# Fitting a minibinder to an anti-anti-sigma factor

A largely helical protein surface that mixes hydrocarbon with polar and charged groups poses a chemical problem: a binder must cover the greasy patches without stranding their polar neighbours away from water. The target here is the anti-anti-sigma factor (antagonist of RsbW) from Rhodomicrobium, and the binder has 78 residues. All structures and binding effects described are model predictions, and experiments might show otherwise.

Target sequence: MTSTDAKTLELPGTLDIRTVPELKESLVAMLAVSPDLRVIGSDVAIATTPGLQLLMSAACSAEKQGGSLVLVDPSQTLQAAFTDIGCSSLITDWSKADG

Starting binder: SLEISEEELRRLYEAVEELRRKRSEGEISEEEFLDLMEVVFEVLDKMLEAIKAEKDPEEKKRLLRRLIEAGAYVLGLN

Co-folded model of the target and the binder:
């Protein structure tokens, strides 16, 4: 299986309990096709815990399938949100998947 | 220890199942369900306190995996 089978998901401006259900369906559908996830975070202006948890769970699911999650161009807000919950290393880890 | 116990997690999961039941039976609206689920996520936020306090990188990874598993349950990914 090659990374060309992976889709890229652009995160919306708001990551919260109300946007998570649709994002969850998208990520589940992507994982059904490929173990490698590519997620763009440049538009994120508001992020709360449900959204951050969804990203962490999706990354874990990708790893269980033998792939990985790559987070491309995380906004300052998204980076700060992960730092606020003590998980800034995840941003670093997900960015390194391209190297 | 700041770490949530297995019994506390079990009670959290029972609360989530009750909320799902109430939504499915029409006892609460979708909006009410989402508002109450934010309270559930506040409990998960407390698991983050243990991760923030932990200095050992391997123990932080273990705690993070517990949090991710709980979050997956709460989000209905499992």
């Amino acid at each position: 299986m090659t990374s060309t089978d992976a889709k890229t998901l652009e995160l919306p401006g708001t990551l919260d309990i109300r946007t998570v259900p649709e994002l969850k369906e998208s990520l589940v559908a992507m994982l059904a096709v490929s173990p490698d996830l590519r997620v763009i975070g440049s538009d994120v202006a508001i992020a709360t815990t449900p959204g951050l948890q969804l990203l962490m769970s999706a990354a874990c699911s990708a790893e269980k399938q033998g792939g990985s999650l790559v987070l491309v161009d995380p906004s300052q807000t998204l980076q700060a949100a992960f730092t606020d919950i003590g998980c800034s290393s995840l941003i670093t880890d997900w960015s390194k998947a391209d190297g | 220890s700041l770490e949530i116990s297995e019994e506390e997690l079990r009670r959290l999961y029972e609360a989530v199942e009750e909320l799902r039941r109430k939504r499915s039976e029409g006892e609460i609206s979708e909006e009410e369900f989402l508002d109450l689920m934010e309270v559930v996520f506040e409990v998960l936020d407390k698991m983050l306190e243990a991760i923030k306090a932990e200095k050992d990188p391997e123990e932080k990874k273990r705690l993070l995996r517990r949090l991710i598993e709980a979050g997956a349950y709460v989000l209905g990914l499992n």

Each variant is built on, and compared with, the best design so far.

## 1. Binder position 75

The first mutation puts tyrosine in place of Leu75, a helix 3 residue that packs against target Gln53 and Leu54 and hydrogen-bonds through its backbone to Lys24. The variant ranks lower and is dropped. No reliable binding geometry emerges, so it is only a guess that the ring is too bulky.

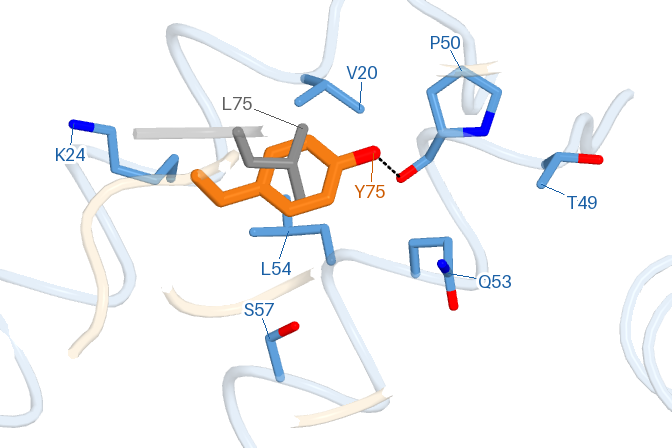
Tyrosine in place of Leu75 near target Lys24, Gln53 and Leu54, with the old side chain gray, the new one orange and target residues blue. The close-ups each come from a single predicted structure, whose polar contacts are dashed; the text counts only contacts that most of the models share.

## 2. Binder position 77

Phenylalanine goes in place of Leu77, a loop residue resting on target Lys24. This is predicted to strengthen binding and is kept. The ring touches Lys24, Leu27, Val28, Leu54, Ser57, Ala58 and Ser61, apparently filling a largely nonpolar hollow between helices that leucine leaves open. Binder Ala72 also gains a backbone hydrogen bond to target Ser57.

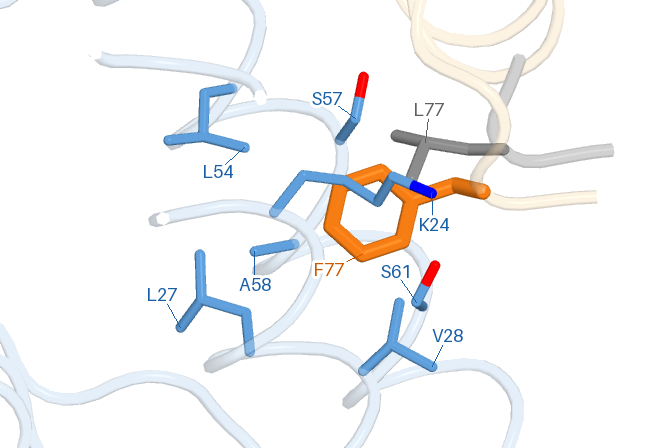
Phenylalanine in place of Leu77, with target Leu27, Val28, Leu54 and Ala58.

## 3. Binder position 64

Alanine in place of Leu64 shortens a helix 3 side chain that contacts target Cys87 and Leu90. The variant ranks lower, and leucine stays. Alanine makes no lasting contact, probably because its methyl group cannot reach this hydrophobic patch.

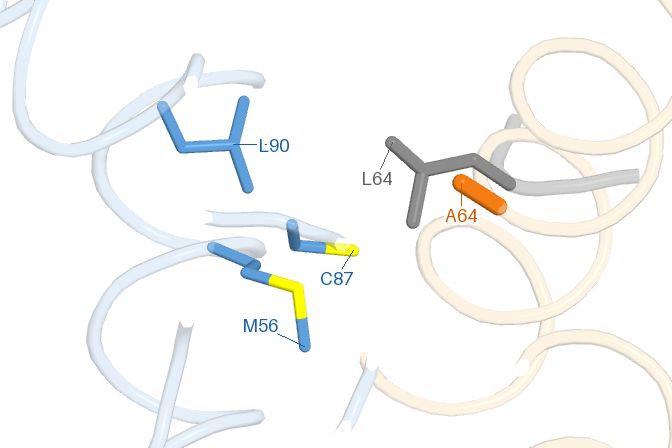
Alanine in place of Leu64, with target Met56, Cys87 and Leu90.

## 4. Binder position 75

Threonine is tried in place of Leu75, which lies against target Gln53 and Leu54. Predicted binding weakens, and the mutation is discarded. Threonine only grazes these residues, Lys24 and Ser57, suggesting that it is too short and polar to replace leucine's packing.

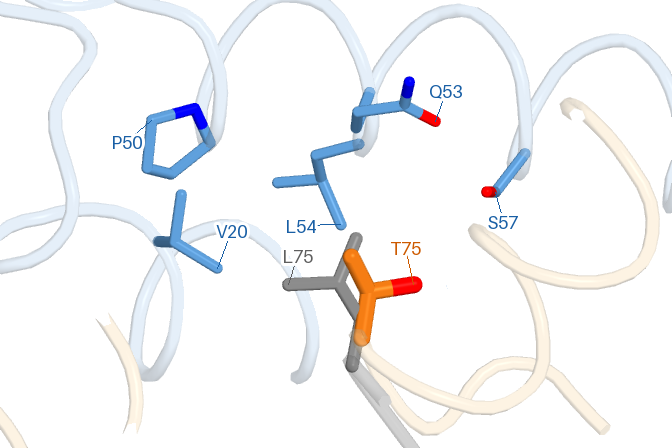
Threonine in place of Leu75, with target Gln53, Leu54 and Ser57.

## 5. Binder position 38

On helix 2, leucine goes in place of Glu38, which touches target Ile17. The ranking hardly moves, so glutamate remains. Leucine meets the same residue, and glutamate's methylene groups may already supply the useful packing.

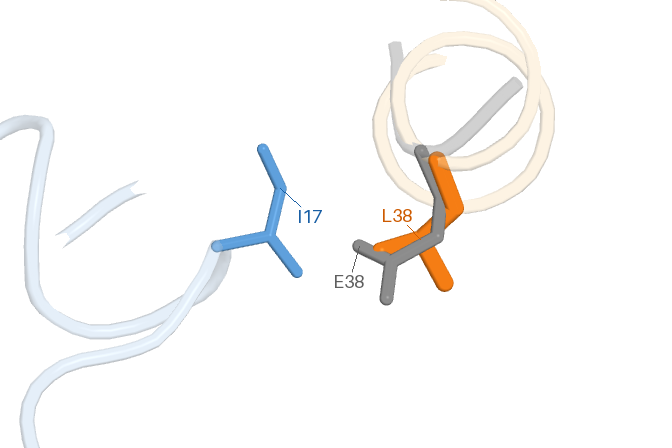
Leucine in place of Glu38, beside target Ile17.

## 6. Binder position 76

This variant has proline in place of Gly76, a loop residue that just brushes target Lys24. It ranks far lower and is rejected. Proline's backbone hydrogen-bonds to Lys24, but binder Phe41 and Leu44 lose their packing on target Gln53, and Asp45 its packing on Thr49. The rigid ring may force a turn that shifts the whole binder.

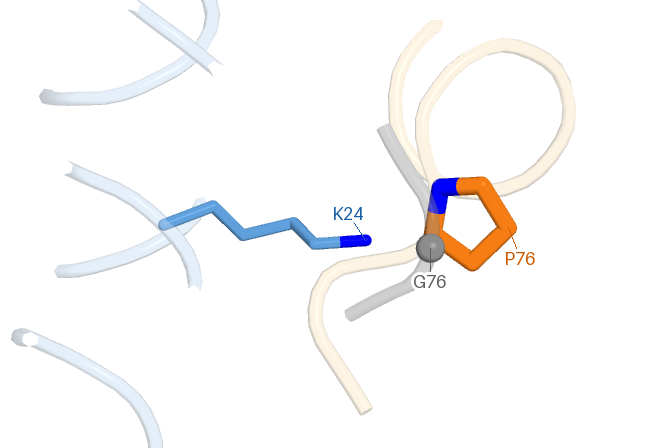
Proline in place of Gly76, beside target Lys24.

## 7. Binder position 37

Tyrosine in place of Met37 changes another helix 2 contact with target Ile17. The variant ranks higher and becomes the best design so far. Tyrosine touches the same residue, while binder Leu75 loses contact with target Leu54. A flat, less flexible side chain may cover isoleucine better, but the contacts alone do not explain the gain.

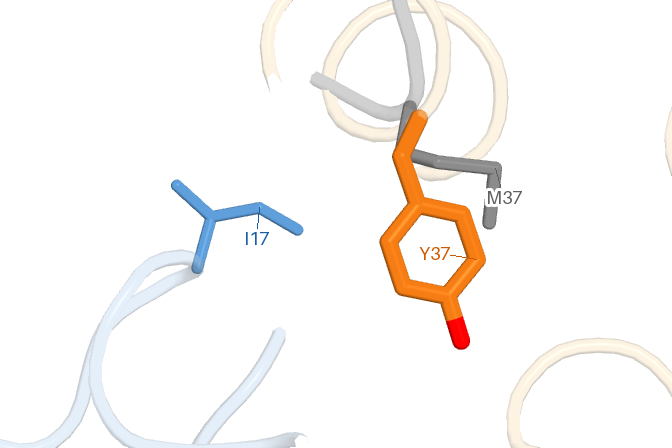
Tyrosine in place of Met37, beside target Ile17.

## 8. Binder position 75

Asparagine goes in place of Leu75, now packed against target Gln53. The mutation is predicted to weaken binding greatly and is dropped. Asparagine touches Leu54 and hydrogen-bonds to Ser57, which presumably fails to repay burying an amide. Together with tyrosine and threonine, it points to a preference for a medium-sized aliphatic side chain.

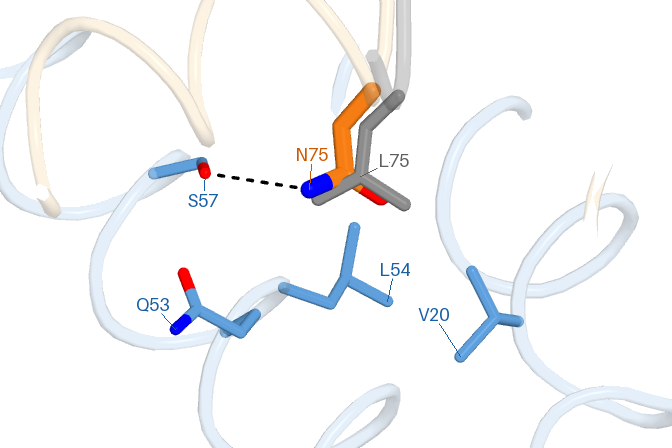
Asparagine in place of Leu75, with target Gln53, Leu54 and Ser57.

## 9. Binder positions 34 and 68

Isoleucine goes in place of Leu34, which contacts target Arg18 from helix 2, and alanine in place of Ile68, which contacts Met56 and Cys60 from helix 3. The pair ranks higher, and both are carried forward.

Ile34 touches target Ile17 as well as Arg18. Ala68 keeps the old partners and adds a backbone hydrogen bond to Ser57, while binder Arg65 and Glu69 form salt bridges with target Glu63 and Lys64, respectively. A smaller residue may let helix 3 settle closer, though neither mutation can be credited alone.

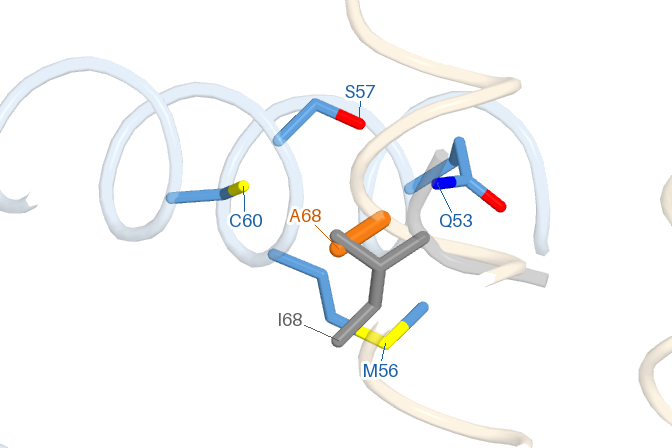
Alanine in place of Ile68, with target Met56, Ser57 and Cys60.

## 10. Binder position 65

Phenylalanine in place of Arg65 replaces a helix 3 residue that touches target Cys60 and pairs with Glu63. This variant ranks lower and is set aside. The ring finds no steady partner, and binder residues 67 and 68 lose backbone hydrogen bonds to target Gln53 and Ser57. The salt bridge may help hold the helix in position.

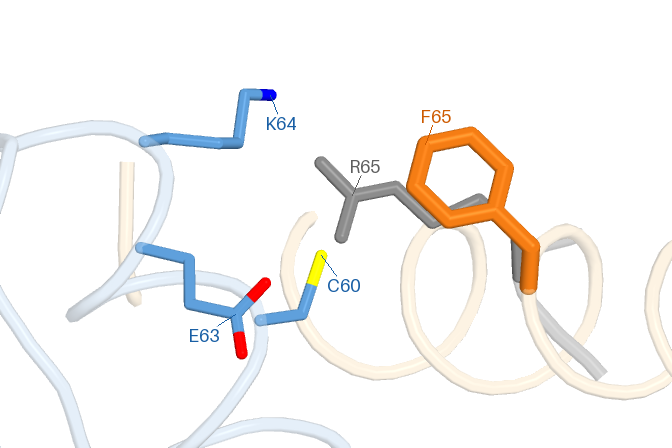
Phenylalanine in place of Arg65, with target Cys60, Glu63 and Lys64.

## 11. Binder positions 38 and 52

Helix 2 receives methionine in place of Glu38, which touches target Ile17, and phenylalanine in place of Lys52, which touches Ile85. Predicted binding weakens sharply, and neither is kept. The new residues additionally reach Pro50 and Gly86, respectively, but binder Asp45 loses its hydrogen bond to target Thr49 and Arg65 its salt bridge. Those losses may outweigh the added packing, and either mutation could be responsible.

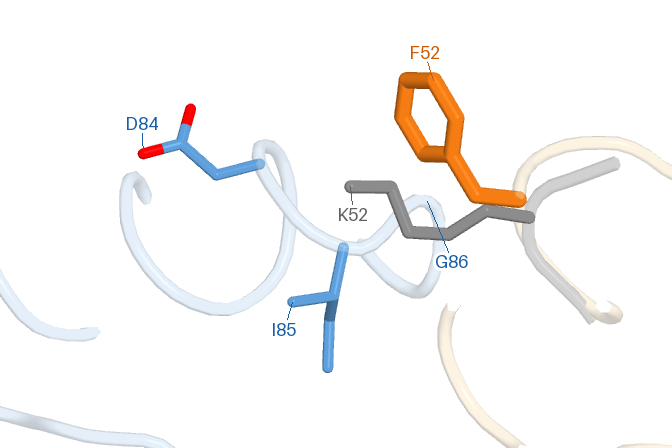
Phenylalanine in place of Lys52, with target Asp84, Ile85 and Gly86.

## 12. Binder position 41

Arginine goes in place of Phe41, the helix 2 residue spanning target Ile17, Pro50 and Gln53. The variant ranks far lower, so phenylalanine stays. Arginine retains only Pro50, and the binder's salt bridges to target Arg18 and Lys64 disappear. A flexible, charged chain is probably a poor cover for this mostly nonpolar patch.

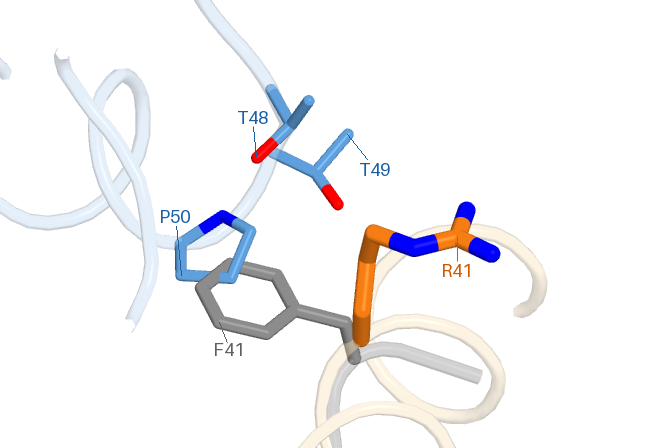
Arginine in place of Phe41 near target Thr49 and Pro50, with the old binder laid onto the new pose.

## 13. Binder positions 64 and 67

Helix 3 takes alanine in place of Leu64, which touches target Cys87, and tyrosine in place of Leu67, which packs on Gln53 and Met56 and hydrogen-bonds to Gln53 through its backbone. Together they are predicted to strengthen binding, and both are adopted.

Tyr67 preserves those contacts and adds another hydrogen bond to Gln53, while Ala64 only skims Met56. Alanine alone ranked lower in an earlier design, but here it might make room for the ring. Without a variant adding only tyrosine, the contributions cannot be separated.

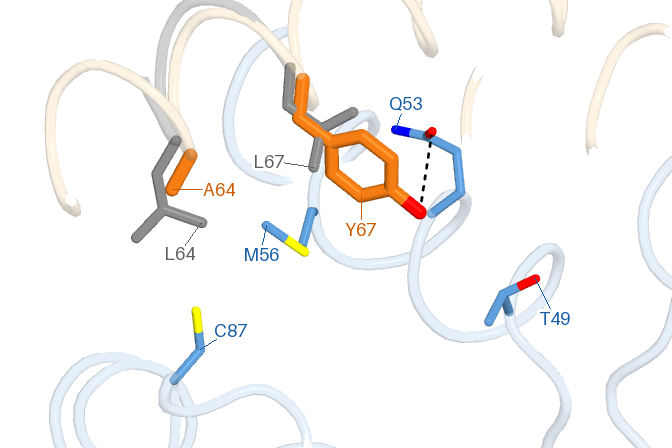
Tyrosine in place of Leu67 and alanine in place of Leu64, with target Gln53, Met56 and Cys87.

## 14. Binder positions 37 and 67

Phenylalanine goes in place of Tyr37, which covers target Ile17, and histidine in place of Tyr67, which packs on Met56 and Gln53 and hydrogen-bonds to the latter. The result ranks far lower, and both tyrosines stay. Phe37 has no stable contact, and His67 keeps the packing but loses the hydrogen bonds. Tyrosine's reach and hydroxyl may matter at either position or both.

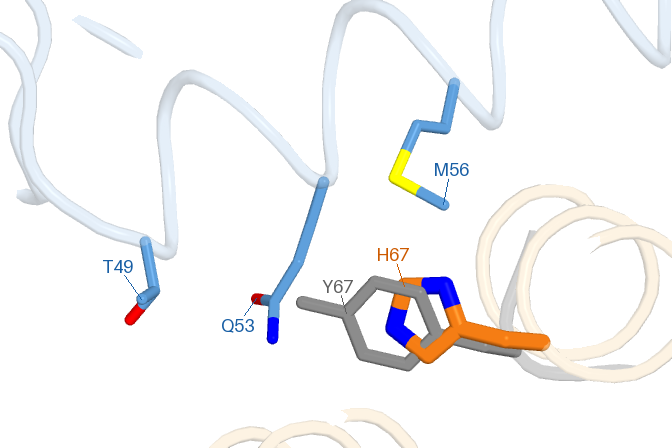
Histidine in place of Tyr67, with target Thr49, Gln53 and Met56.

## 15. Binder position 34

Lysine in place of Ile34 alters a helix 2 contact with target Ile17 and Arg18. A large fall in predicted binding follows, and isoleucine is retained. Lysine makes no persistent contact, and binder Glu31 loses its salt bridge to Arg18. Lost hydrophobic packing and repulsion from the arginine are plausible causes.

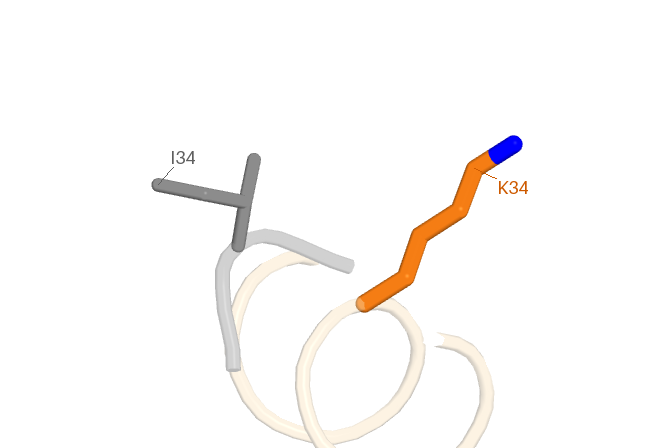
Lysine in place of Ile34, with the old binder laid onto the new pose and no target residue near enough to draw.

## 16. Binder position 52

Arginine goes in place of Lys52, which leans on target Ile85 from helix 2. The variant ranks about the same, and lysine remains. Arginine also touches Ile85, suggesting that either long, basic side chain serves.

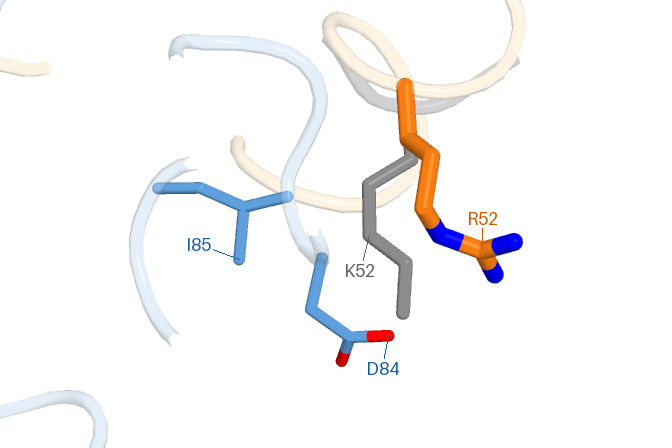
Arginine in place of Lys52, with target Asp84 and Ile85.

## What the target asks of a binder

Variant 13 is the best design overall. It carries the mutations to Ile34, Tyr37, Ala64, Tyr67, Ala68 and Phe77, ranks far above the start, and has a confidently predicted interface.

Final binder: SLEISEEELRRLYEAVEELRRKRSEGEISEEEFIDLYEVVFEVLDKMLEAIKAEKDPEEKKRLARRYAEAGAYVLGFN

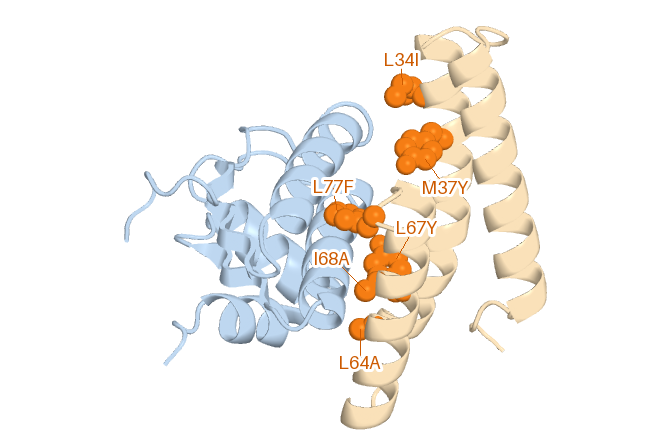
The final complex, with the target pale blue, the binder pale orange and side chains that differ from the start as orange spheres.

The predictions favor hydrophobic cover in two regions. Binder Ile34, Tyr37 and Phe41 gather around target Ile17, while Phe77 fills the hollow lined by Leu27, Val28, Leu31 and Leu54, with aliphatic Leu75 alongside. Between them, target Gln53 and Ser57 accept a close approach by helix 3, where the favored combination includes a hydrogen-bonding aromatic at 67 and small residues at 64 and 68. Polar pairs complete the interface: binder Glu31 with target Arg18, and Asp45 with Thr49.

Binder position 38 tolerates leucine and position 52 arginine, without gain. The predictions argue against positive charge at 34 or 41, a polar or bulky residue at 75, proline at 76, and trading Arg65 for a nonpolar ring.